Biochemist: The target is the conjugative transfer protein PilI from Enterobacteriaceae.

Its sequence is: MPQQHPGRLQILVVDAHCKRRLFSTKTPTDPDELARRFCTPDNCLVVVLRDNRFLFRLERAPGSHCRWHKGSSSRHQHLQDWLS

The starting nanobody, numbered sequentially, is: DVQLVESGGGLVQAGGSLRLSCAASGFTSKNYPWYWGRQAPGKGREWVSFISNDGIVDAYASSVKGRFTISRDNAKNTLYLQMNNLKPEDTALYYCAKGNPSSYGGGPSSWGQGTQVTVSS

The predicted pose of the binder on its target:
């Protein structure tokens, strides 16, 4: 089936207790807007991937409730690198 | 004031299907993310599925992915879990939970009382 699908976004979220959860989208959506939903006080790292490939991450600044820093480079380029 | 009532559990043979419902009252369900969780005998509670407030994001535990589908009907203020190809290890008390927008993806704030699912071999 030919697809104009921009690819499935995957969101790996790490909470303050180092628990990891993997979310996915049902429909195409803006990666930055999606990631911001997970920038809450209970979370400390949000990694966004498309079709299992790293796009960017958001990291909560130490000691901050609301400040997040975006990183667009990583040694971990594939979803499995983040899960292992 | 928040009340969550699960239903649709029962006894089913392995390979069968069930559809669980969670009726919510005391709030408008479309404003919140939602979870399904379960607790098997002698085990801790584990999360099963998540759906965002607008329905565009979902997540599933690896043990149920491809077999279970979470959905919502905002007009009925109701959350659903369609469970297909059930296995004996899916036997558990299943409960729904309201998520917290300030804890998006982190965990639920309210729980239902649960509905029993028993899968026989």
């Amino acid at each position: 089936m030919p697809q104009q699908h921009p690819g499935r976004l995957q969101i790996l979220v790490v909470d303050a207790h180092c628990k990891r959860r993997l979310f996915s989208t049902k429909t195409p959506t803006d990666p930055d807007e999606l990631a911001r939903r997970f920038c809450t006080p209970d979370n400390c790292l949000v990694v966004v991937l498309r079709d299992n490939r790293f796009l960017f991450r958001l990291e909560r600044a130490p000691g901050s409730h609301c400040r997040w820093h975006k990183g667009s480079s990583s040694r971990h380029q594939h979803l499995q690198d983040w899960l292992s | 004031d928040v009340q969550l009532v699960e239903s649709g559990g029962g006894l089913v043979q392995a390979g069968g299907s069930l559809r669980l419902s969670c009726a919510a009252s005391g709030f408008t369900s479309k404003n919140y993310p939602w979870y399904w969780g379960r607790q098997a005998p002698g085990k801790g509670r584990e999360w099963v599925s998540f759906i965002s407030n607008d329905g565009i994001v979902d997540a599933y535990a690896s043990s149920v992915k491809g077999r279970f589908t979470i959905s919502r009907d905002n007009a009925k203020n109701t959350l659903y879990l369609q469970m297909n190809n059930l296995k004996p290890e899916d036997t558990a008390l299943y409960y729904c939970a309201k998520g917290n927008p300030s804890s998006y993806g982190g965990g639920p704030s309210s729980w239902g009382q649960g509905t029993q699912v028993t899968v026989s071999s």

Structural biologist: Every structure and every effect on binding here comes from computation rather than experiment.

Biochemist: The first candidate makes Ile56→Asn and Gly107→Pro in the binder. Ile56, in CDR2, rests against target Thr29 and Arg37 and shares a backbone hydrogen bond with Lys26. Gly107, in CDR3, has no consistent contact. True or false: these substitutions boost affinity.

Structural biologist: True, predicted affinity goes up, and this becomes the template for further substitutions. Asn56 keeps the backbone bond and adds hydrogen bonds to target Lys26, Thr27 and Thr29, while Pro107 grazes target Asp42. Binder Tyr104 gains contacts, though Asp54 loses its salt bridge to target Arg37. An amide plausibly suits this polar loop, but neither substitution is tested alone.

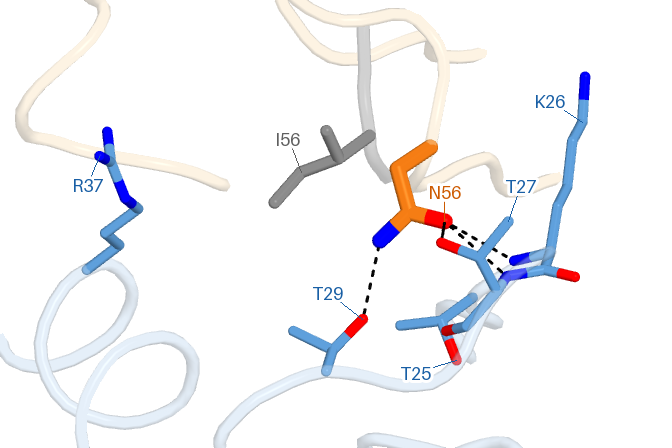
Ile56→Asn near target Lys26, Thr27 and Thr29, with the old side chain gray, the new one orange and target residues blue. Here and below, any dashes link polar atoms that lie close in one sampled model; only those that persist from model to model count as bonds in the text.

Biochemist: Gly55 skims target Lys26, Asn56 bonds to that loop, and Ser103 in CDR3 brushes target Arg37 and Thr40. Verdict on Gly55→Tyr, Asn56→Gln and Ser103→Tyr?

Structural biologist: Strongly detrimental, as predicted. No reliable binding arrangement emerges, so there are no new contacts to interpret. The longer amide may overshoot its partners, or the tyrosines may crowd the interface.

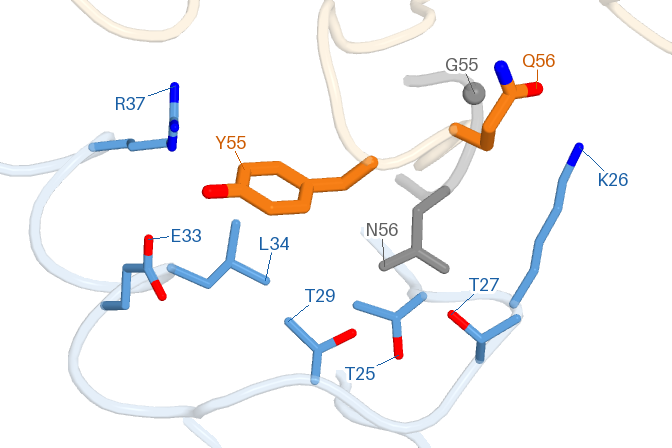
Asn56→Gln and Gly55→Tyr, laid onto the earlier design's pose, near target Lys26, Thr27 and Thr29.

Biochemist: Asn31 in CDR1 and Asn53 in CDR2 lack steady partners, and Ser103 has only those light contacts. Are Asn31→Gly, Asn53→Glu and Ser103→Gln likely to make the binder stickier?

Structural biologist: Yes, it is predicted to be stickier, and all three enter the template. Glu53 forms a salt bridge with target Arg37, Gln103 settles against target Thr40, and Gly31 stays out of contact. Complementary charge and longer reach may both help.

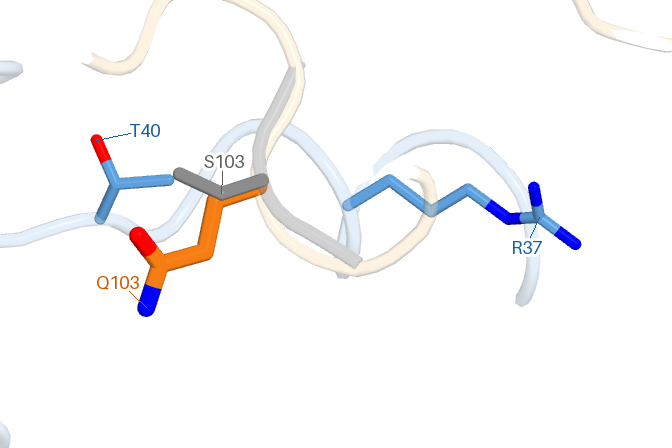
Ser103→Gln beside target Arg37 and Thr40.

Biochemist: In CDR3, Asn100 has no regular contact, Pro101 makes a backbone hydrogen bond to target Arg37, and Gln103 leans on target Thr40. Is binding lower or higher after Asn100→Pro, Pro101→Arg and Gln103→Glu?

Structural biologist: Much lower in the prediction, with no trustworthy pose. Moving the proline could reshape the loop, and Arg101 might repel target Arg37, but both ideas are conjecture.

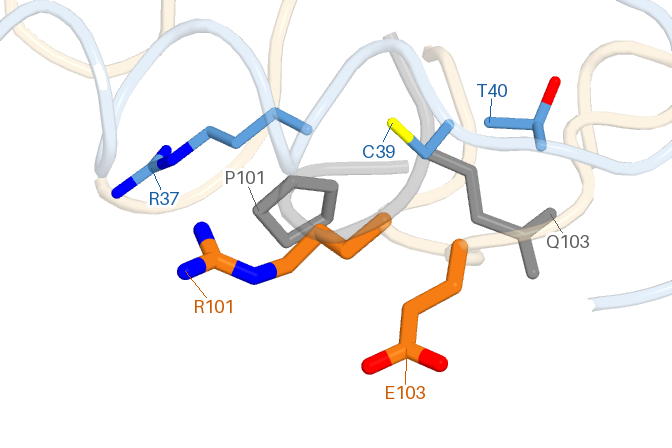
Gln103→Glu and Pro101→Arg, laid onto the earlier design's pose, near target Arg37, Cys39 and Thr40.

Biochemist: In CDR2, Phe50 lies against target Phe23, and Val57 against target Phe23 and Leu34. Pro107 just reaches target Asp42. Describe the change in predicted affinity from Phe50→Met, Val57→Ile and Pro107→Tyr.

Structural biologist: Predicted affinity falls sharply. Met50 and Ile57 keep the same partners, and Tyr107 adds packing and hydrogen bonds with target Asp15 and Arg21. However, target Arg37 loses its polar bonds to binder Glu53, Pro101 and Tyr104, while gaining one to Ser102. Those losses, or a poorer fit around target Phe23, may outweigh the added contacts.

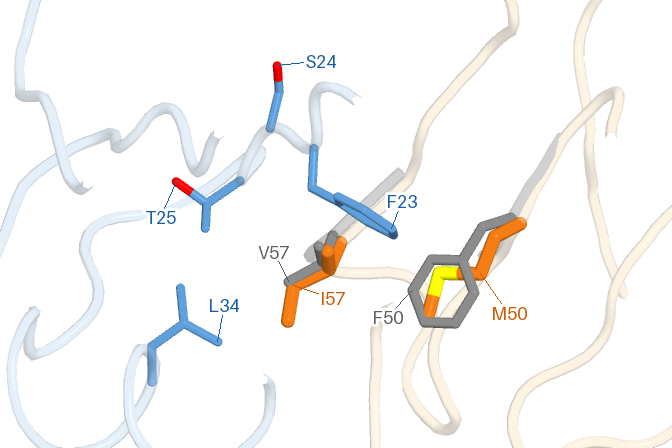
Val57→Ile and Phe50→Met beside target Phe23 and Leu34.

Biochemist: Phe50 meets target Phe23, while Ser102 only brushes target Arg37. True or false: Phe50→Val with Ser102→Trp boosts affinity.

Structural biologist: False; computed affinity drops steeply, and the binder cannot be placed with confidence. Valine may be too short to replace the ring, or tryptophan too bulky for its surroundings.

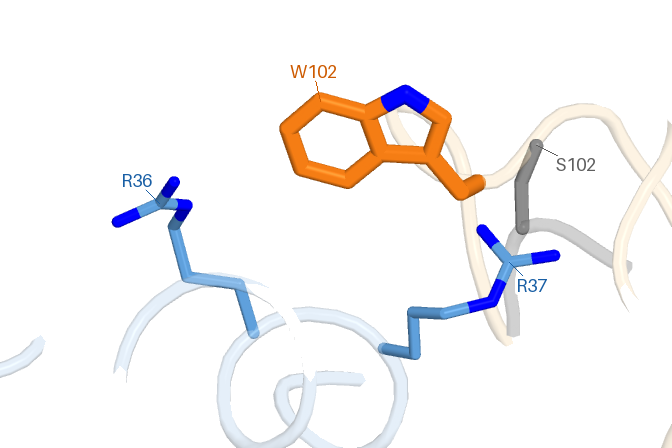
Ser102→Trp near target Arg36 and Arg37.

Biochemist: Tyr104 nestles against the target's helical residues Leu34, Arg37 and Phe38, hydrogen bonding to Arg37 through both backbone and side chain. Binder Pro101 also bonds to that arginine, and Val57 spans target Phe23 and Leu34. Verdict on Val57→Trp, Pro101→Ser and Tyr104→Asn?

Structural biologist: Highly detrimental in the model, which finds no convincing pose. Asparagine probably cannot replace tyrosine's broad packing surface, although the enlarged residue 57 or a looser CDR3 could also be responsible.

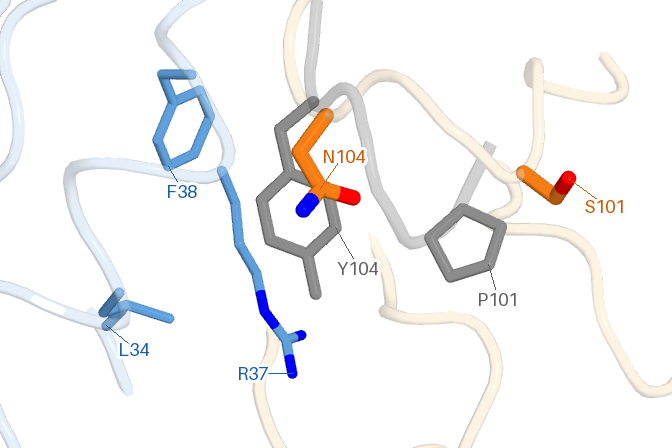
Tyr104→Asn and Pro101→Ser near target Leu34, Arg37 and Phe38.

Biochemist: With Val57 against target Phe23 and Leu34, and Gln103 against target Thr40, are Val57→Tyr and Gln103→Tyr likely to make the binder stickier?

Structural biologist: No, it is expected to be far less sticky, and its placement is uncertain. Both candidates with a large ring at 57 fare badly, suggesting limited room, though each carries other substitutions.

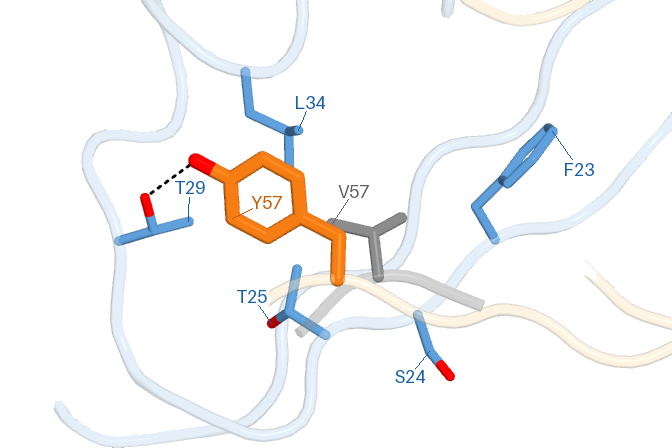
Val57→Tyr near target Phe23, Thr25 and Leu34.

Biochemist: Asn56 hydrogen bonds to target Lys26, Thr27 and Thr29. Binder Asp58 pairs backbones with target Ser24 and forms a salt bridge with Lys26. Is binding lower or higher after Asn56→Asp and Asp58→Glu?

Structural biologist: Predicted binding is lower. Both residues retain those bonds and add packing against target Lys26, so the contacts don't explain it. One possibility is the cost of stripping water from a charged Asp56.

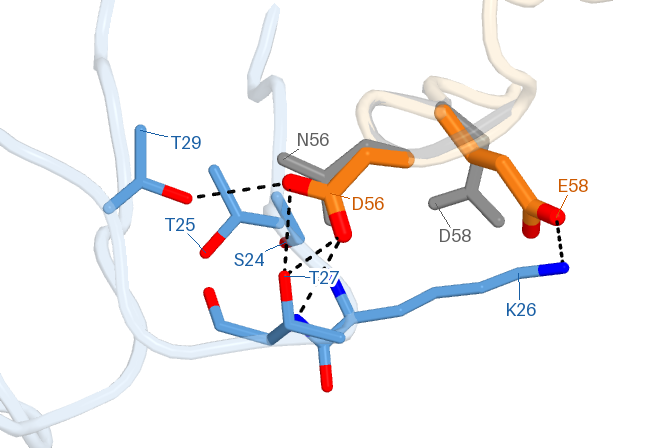
Asn56→Asp and Asp58→Glu beside target Ser24, Lys26, Thr27 and Thr29.

Biochemist: Phe50 sits on target Phe23, and Gly106 in CDR3 grazes target Asp42. How does predicted affinity change with Phe50→Met and Gly106→Ala?

Structural biologist: Predicted affinity falls a long way. Both keep the same partners, leaving no obvious cause. Flexible methionine may be a poor substitute for packing between two aromatic rings, though alanine's effect isn't separated out.

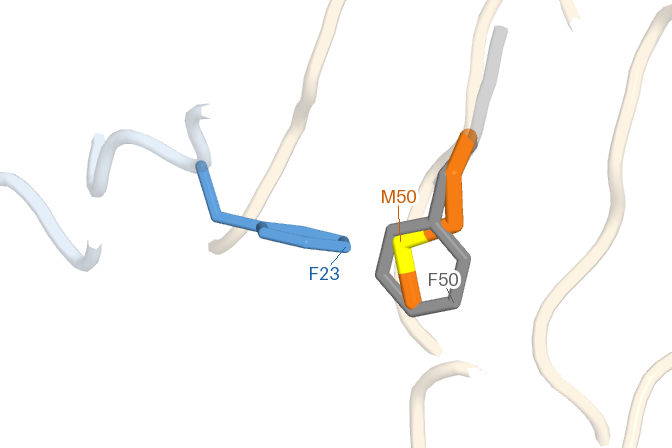
Phe50→Met beside target Phe23.

Biochemist: Ala59 in CDR2 contacts target Phe23, Tyr104 covers the target's helix, and Gly105 skims target Arg21. True or false: Ala59→Gly, Tyr104→Lys and Gly105→Asn boost affinity.

Structural biologist: False; modelled affinity goes down greatly. Lys104 merely brushes target Asp42, Asn105 has no steady partner, and Gly59 only grazes target Leu22 and Phe23. Binder Val57 and Gln103 also lose packing, although Trp47 and Tyr60 gain contacts. Losing the ring against the helix is a likely contributor, and lysine's charge seems ill suited to target Arg37.

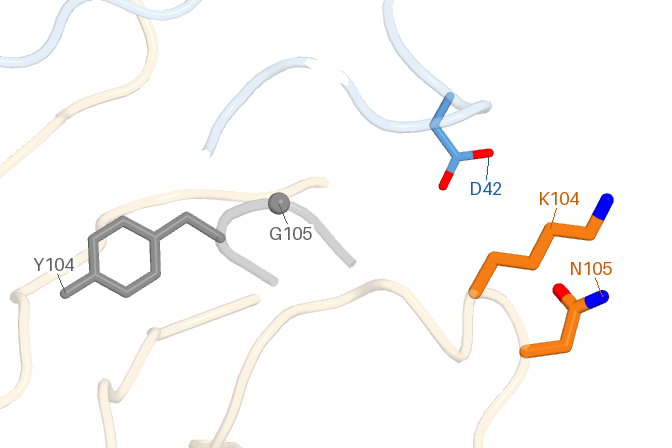
Tyr104→Lys and Gly105→Asn near target Asp42, with the old binder laid onto the new pose.

Biochemist: Binder Trp34, in CDR1, and Asn100 have no lasting target contacts. Ser102 lightly meets target Arg37, as Gly106 does target Asp42. Verdict on Trp34→Met, Asn100→Pro, Ser102→Gly and Gly106→Thr?

Structural biologist: Beneficial, by prediction, and the template takes all four. Met34 and Pro100 stay out of contact, Gly102 skims target Arg37, and Thr106 skims target Thr40 and Asp42. Target Arg37 actually loses the Glu53 salt bridge and hydrogen bonds from Pro101 and the Tyr104 side chain. Contacts don't account for the gain; a more favorable CDR3 shape might.

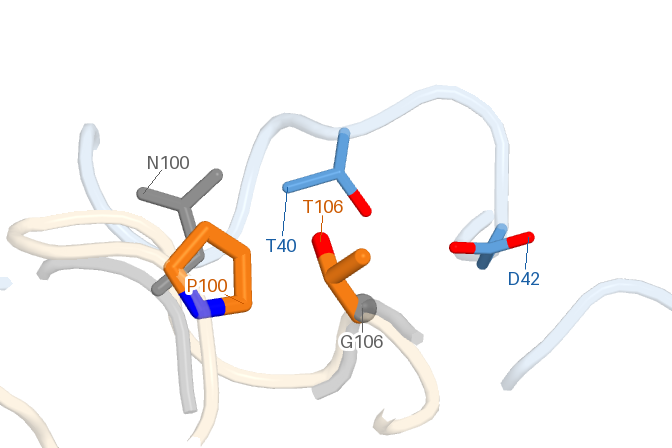
Gly106→Thr and Asn100→Pro with target Thr40 and Asp42.

Biochemist: Binder Gly31 has no steady contact, while Asn56 holds its hydrogen bond network with the target loop. Are Gly31→Tyr and Asn56→Ser likely to make the binder stickier?

Structural biologist: No, the prediction is less sticky. Tyr31 finds no partner, and Ser56 keeps only the backbone pairing with target Lys26. Serine probably lacks the reach to reproduce the network, and a new bond from Thr106 to target Thr40 apparently doesn't compensate.

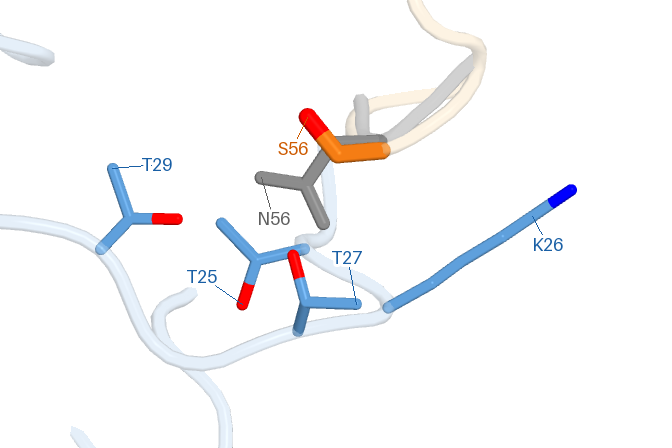
Asn56→Ser beside target Lys26, Thr27 and Thr29.

Biochemist: Asp58 bonds to target Ser24 and Lys26. Gly102 and Gln103 brush target Arg37, the latter also Thr40, and Tyr104 lies on the helix. Is binding lower or higher after Asp58→Thr, Gly102→Arg, Gln103→Gly and Tyr104→Trp?

Structural biologist: Lower, as modelled. Trp104 preserves the helix contacts, and residues 102 and 103 remain peripheral. Thr58 keeps the backbone bond but loses the salt bridge, and Val57 leaves target Leu34. Those losses may explain the decline, even though binder Glu53 and Pro101 regain their bonds to target Arg37.

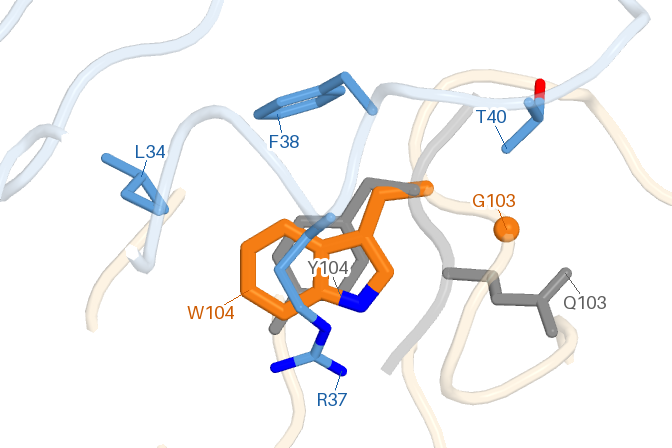
Tyr104→Trp and Gln103→Gly near target Leu34, Arg37, Phe38 and Thr40.

Biochemist: Glu53 and Gln103 lightly touch target Arg37, Val57 contacts target Phe23 and Leu34, and Tyr104 holds the helix. Describe the predicted affinity after Glu53→Lys, Val57→Ile, Gln103→Asn and Tyr104→Leu.

Structural biologist: Predicted affinity falls heavily, with no dependable pose. Leucine lacks the flat aromatic face, and lysine may repel target Arg37, but the four effects can't be disentangled.

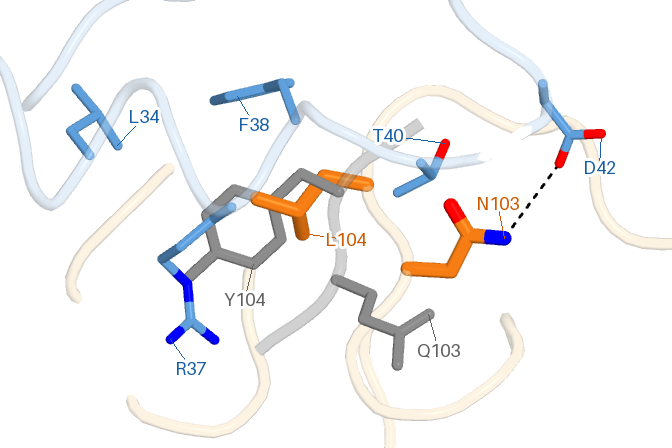
Tyr104→Leu and Gln103→Asn near target Leu34, Arg37, Phe38 and Thr40.

Biochemist: Val57 fits against target Phe23 and Leu34, and Asp58 pairs its charge with target Lys26. True or false: Val57→His and Asp58→Tyr boost affinity.

Structural biologist: False; expected affinity is far lower. His57 touches target Thr25, Thr29 and Leu34 but gives up Phe23. Tyr58 keeps the backbone bond and lies along target Ser24 and Lys26 without a salt bridge. The new packing seems a poor trade for the hydrophobic contact and charge pair.

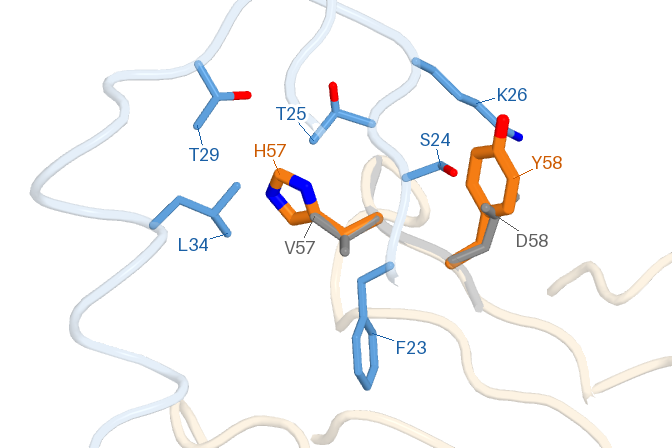
Asp58→Tyr and Val57→His near target Phe23, Ser24, Lys26 and Leu34.

Biochemist: Ala59 rests on target Phe23, and Gly102 skims target Arg37. Verdict on Ala59→Gly and Gly102→Ala?

Structural biologist: About neutral in the prediction, so the template stays. Gly59 makes only glancing contact and Val57 leaves target Phe23, but framework Trp47 now meets that ring. Ala102 presses against target Arg37, and Tyr104 regains a hydrogen bond there. Gains and losses may cancel.

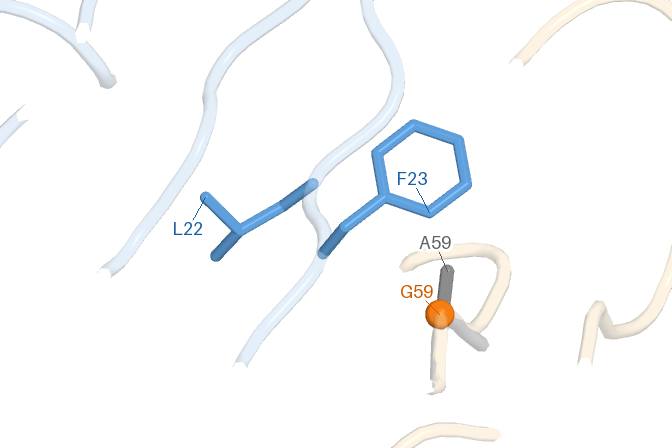
Ala59→Gly beside target Leu22 and Phe23.

Biochemist: Phe50 and Ala59 contact target Phe23, Asn56 bonds to the polar loop, and Gly105 brushes target Asp42 and Asn43. Are Phe50→Tyr, Asn56→Val, Ala59→Gly and Gly105→Asp likely to make the binder stickier?

Structural biologist: No, it is predicted to be much less sticky, and the pose shifts. Tyr50 reaches target Phe38 as well as Phe23, but Val56 loses the side-chain hydrogen bonds, Gly59 barely makes contact, and Asp105 has no partner. Tyr104 comes away from target Leu34 and Arg37. Disturbing both loop and helix contacts probably outweighs the gains elsewhere.

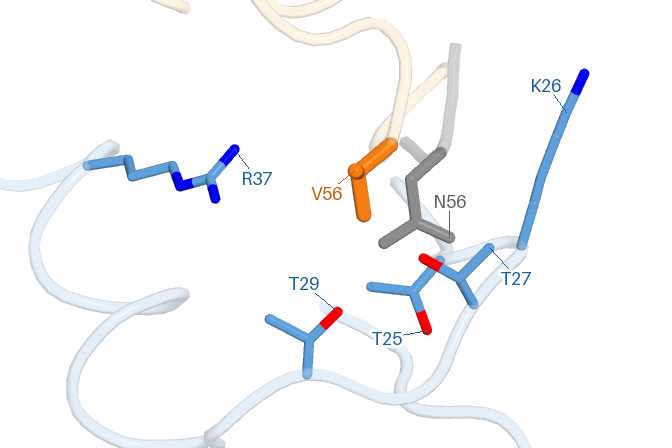
Asn56→Val near target Thr25, Lys26, Thr27 and Thr29.

Biochemist: Which design comes out best overall?

Structural biologist: The one carrying Asn31→Gly, Trp34→Met, Asn53→Glu, Ile56→Asn, Asn100→Pro, Ser102→Gly, Ser103→Gln, Gly106→Thr and Gly107→Pro. It is predicted to bind far better than the starting nanobody, with a confidently modelled interface.

Its sequence is: DVQLVESGGGLVQAGGSLRLSCAASGFTSKGYPMYWGRQAPGKGREWVSFISEDGNVDAYASSVKGRFTISRDNAKNTLYLQMNNLKPEDTALYYCAKGPPGQYGTPPSSWGQGTQVTVSS

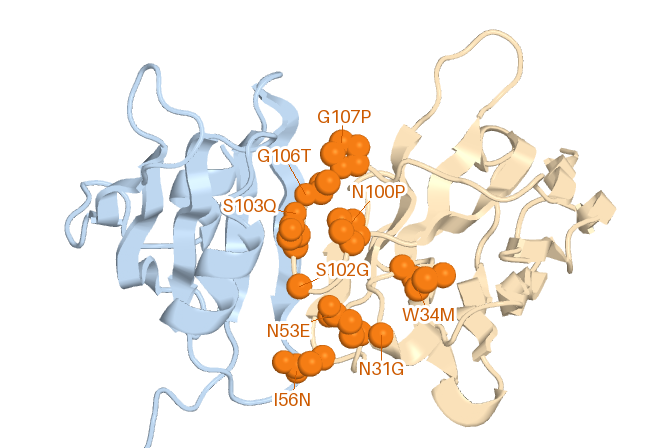
The whole final complex, with the target pale blue, the binder pale orange and side chains that differ from the start as orange spheres.

Biochemist: So what does this target want from a binder?

Structural biologist: The substitutions come in groups, so preferences at single positions are inferences. In CDR2, the predictions favor Phe50 and a compact Val57 against target Phe23, with Ala59 a more dispensable neighbor. They favor the neutral amide of Asn56 for the target's Lys26, Thr27 and Thr29, and the short acidic Asp58 for a salt bridge with Lys26. Both also pair with the target's backbone.

In CDR3, they favor aromatic Tyr104 against target Leu34, Arg37 and Phe38, in a loop containing Pro100, Gly102, Thr106 and Pro107. In the final model, Pro107 rests on target Asp42 and framework Trp47 on target Arg21.

They disfavor candidates that replace binder Phe50, enlarge Val57, swap out Asn56 or Asp58, remove the ring at 104 or put a side chain on Gly105. Extra contacts alone are a poor guide, since several candidates gain them while predicted binding weakens.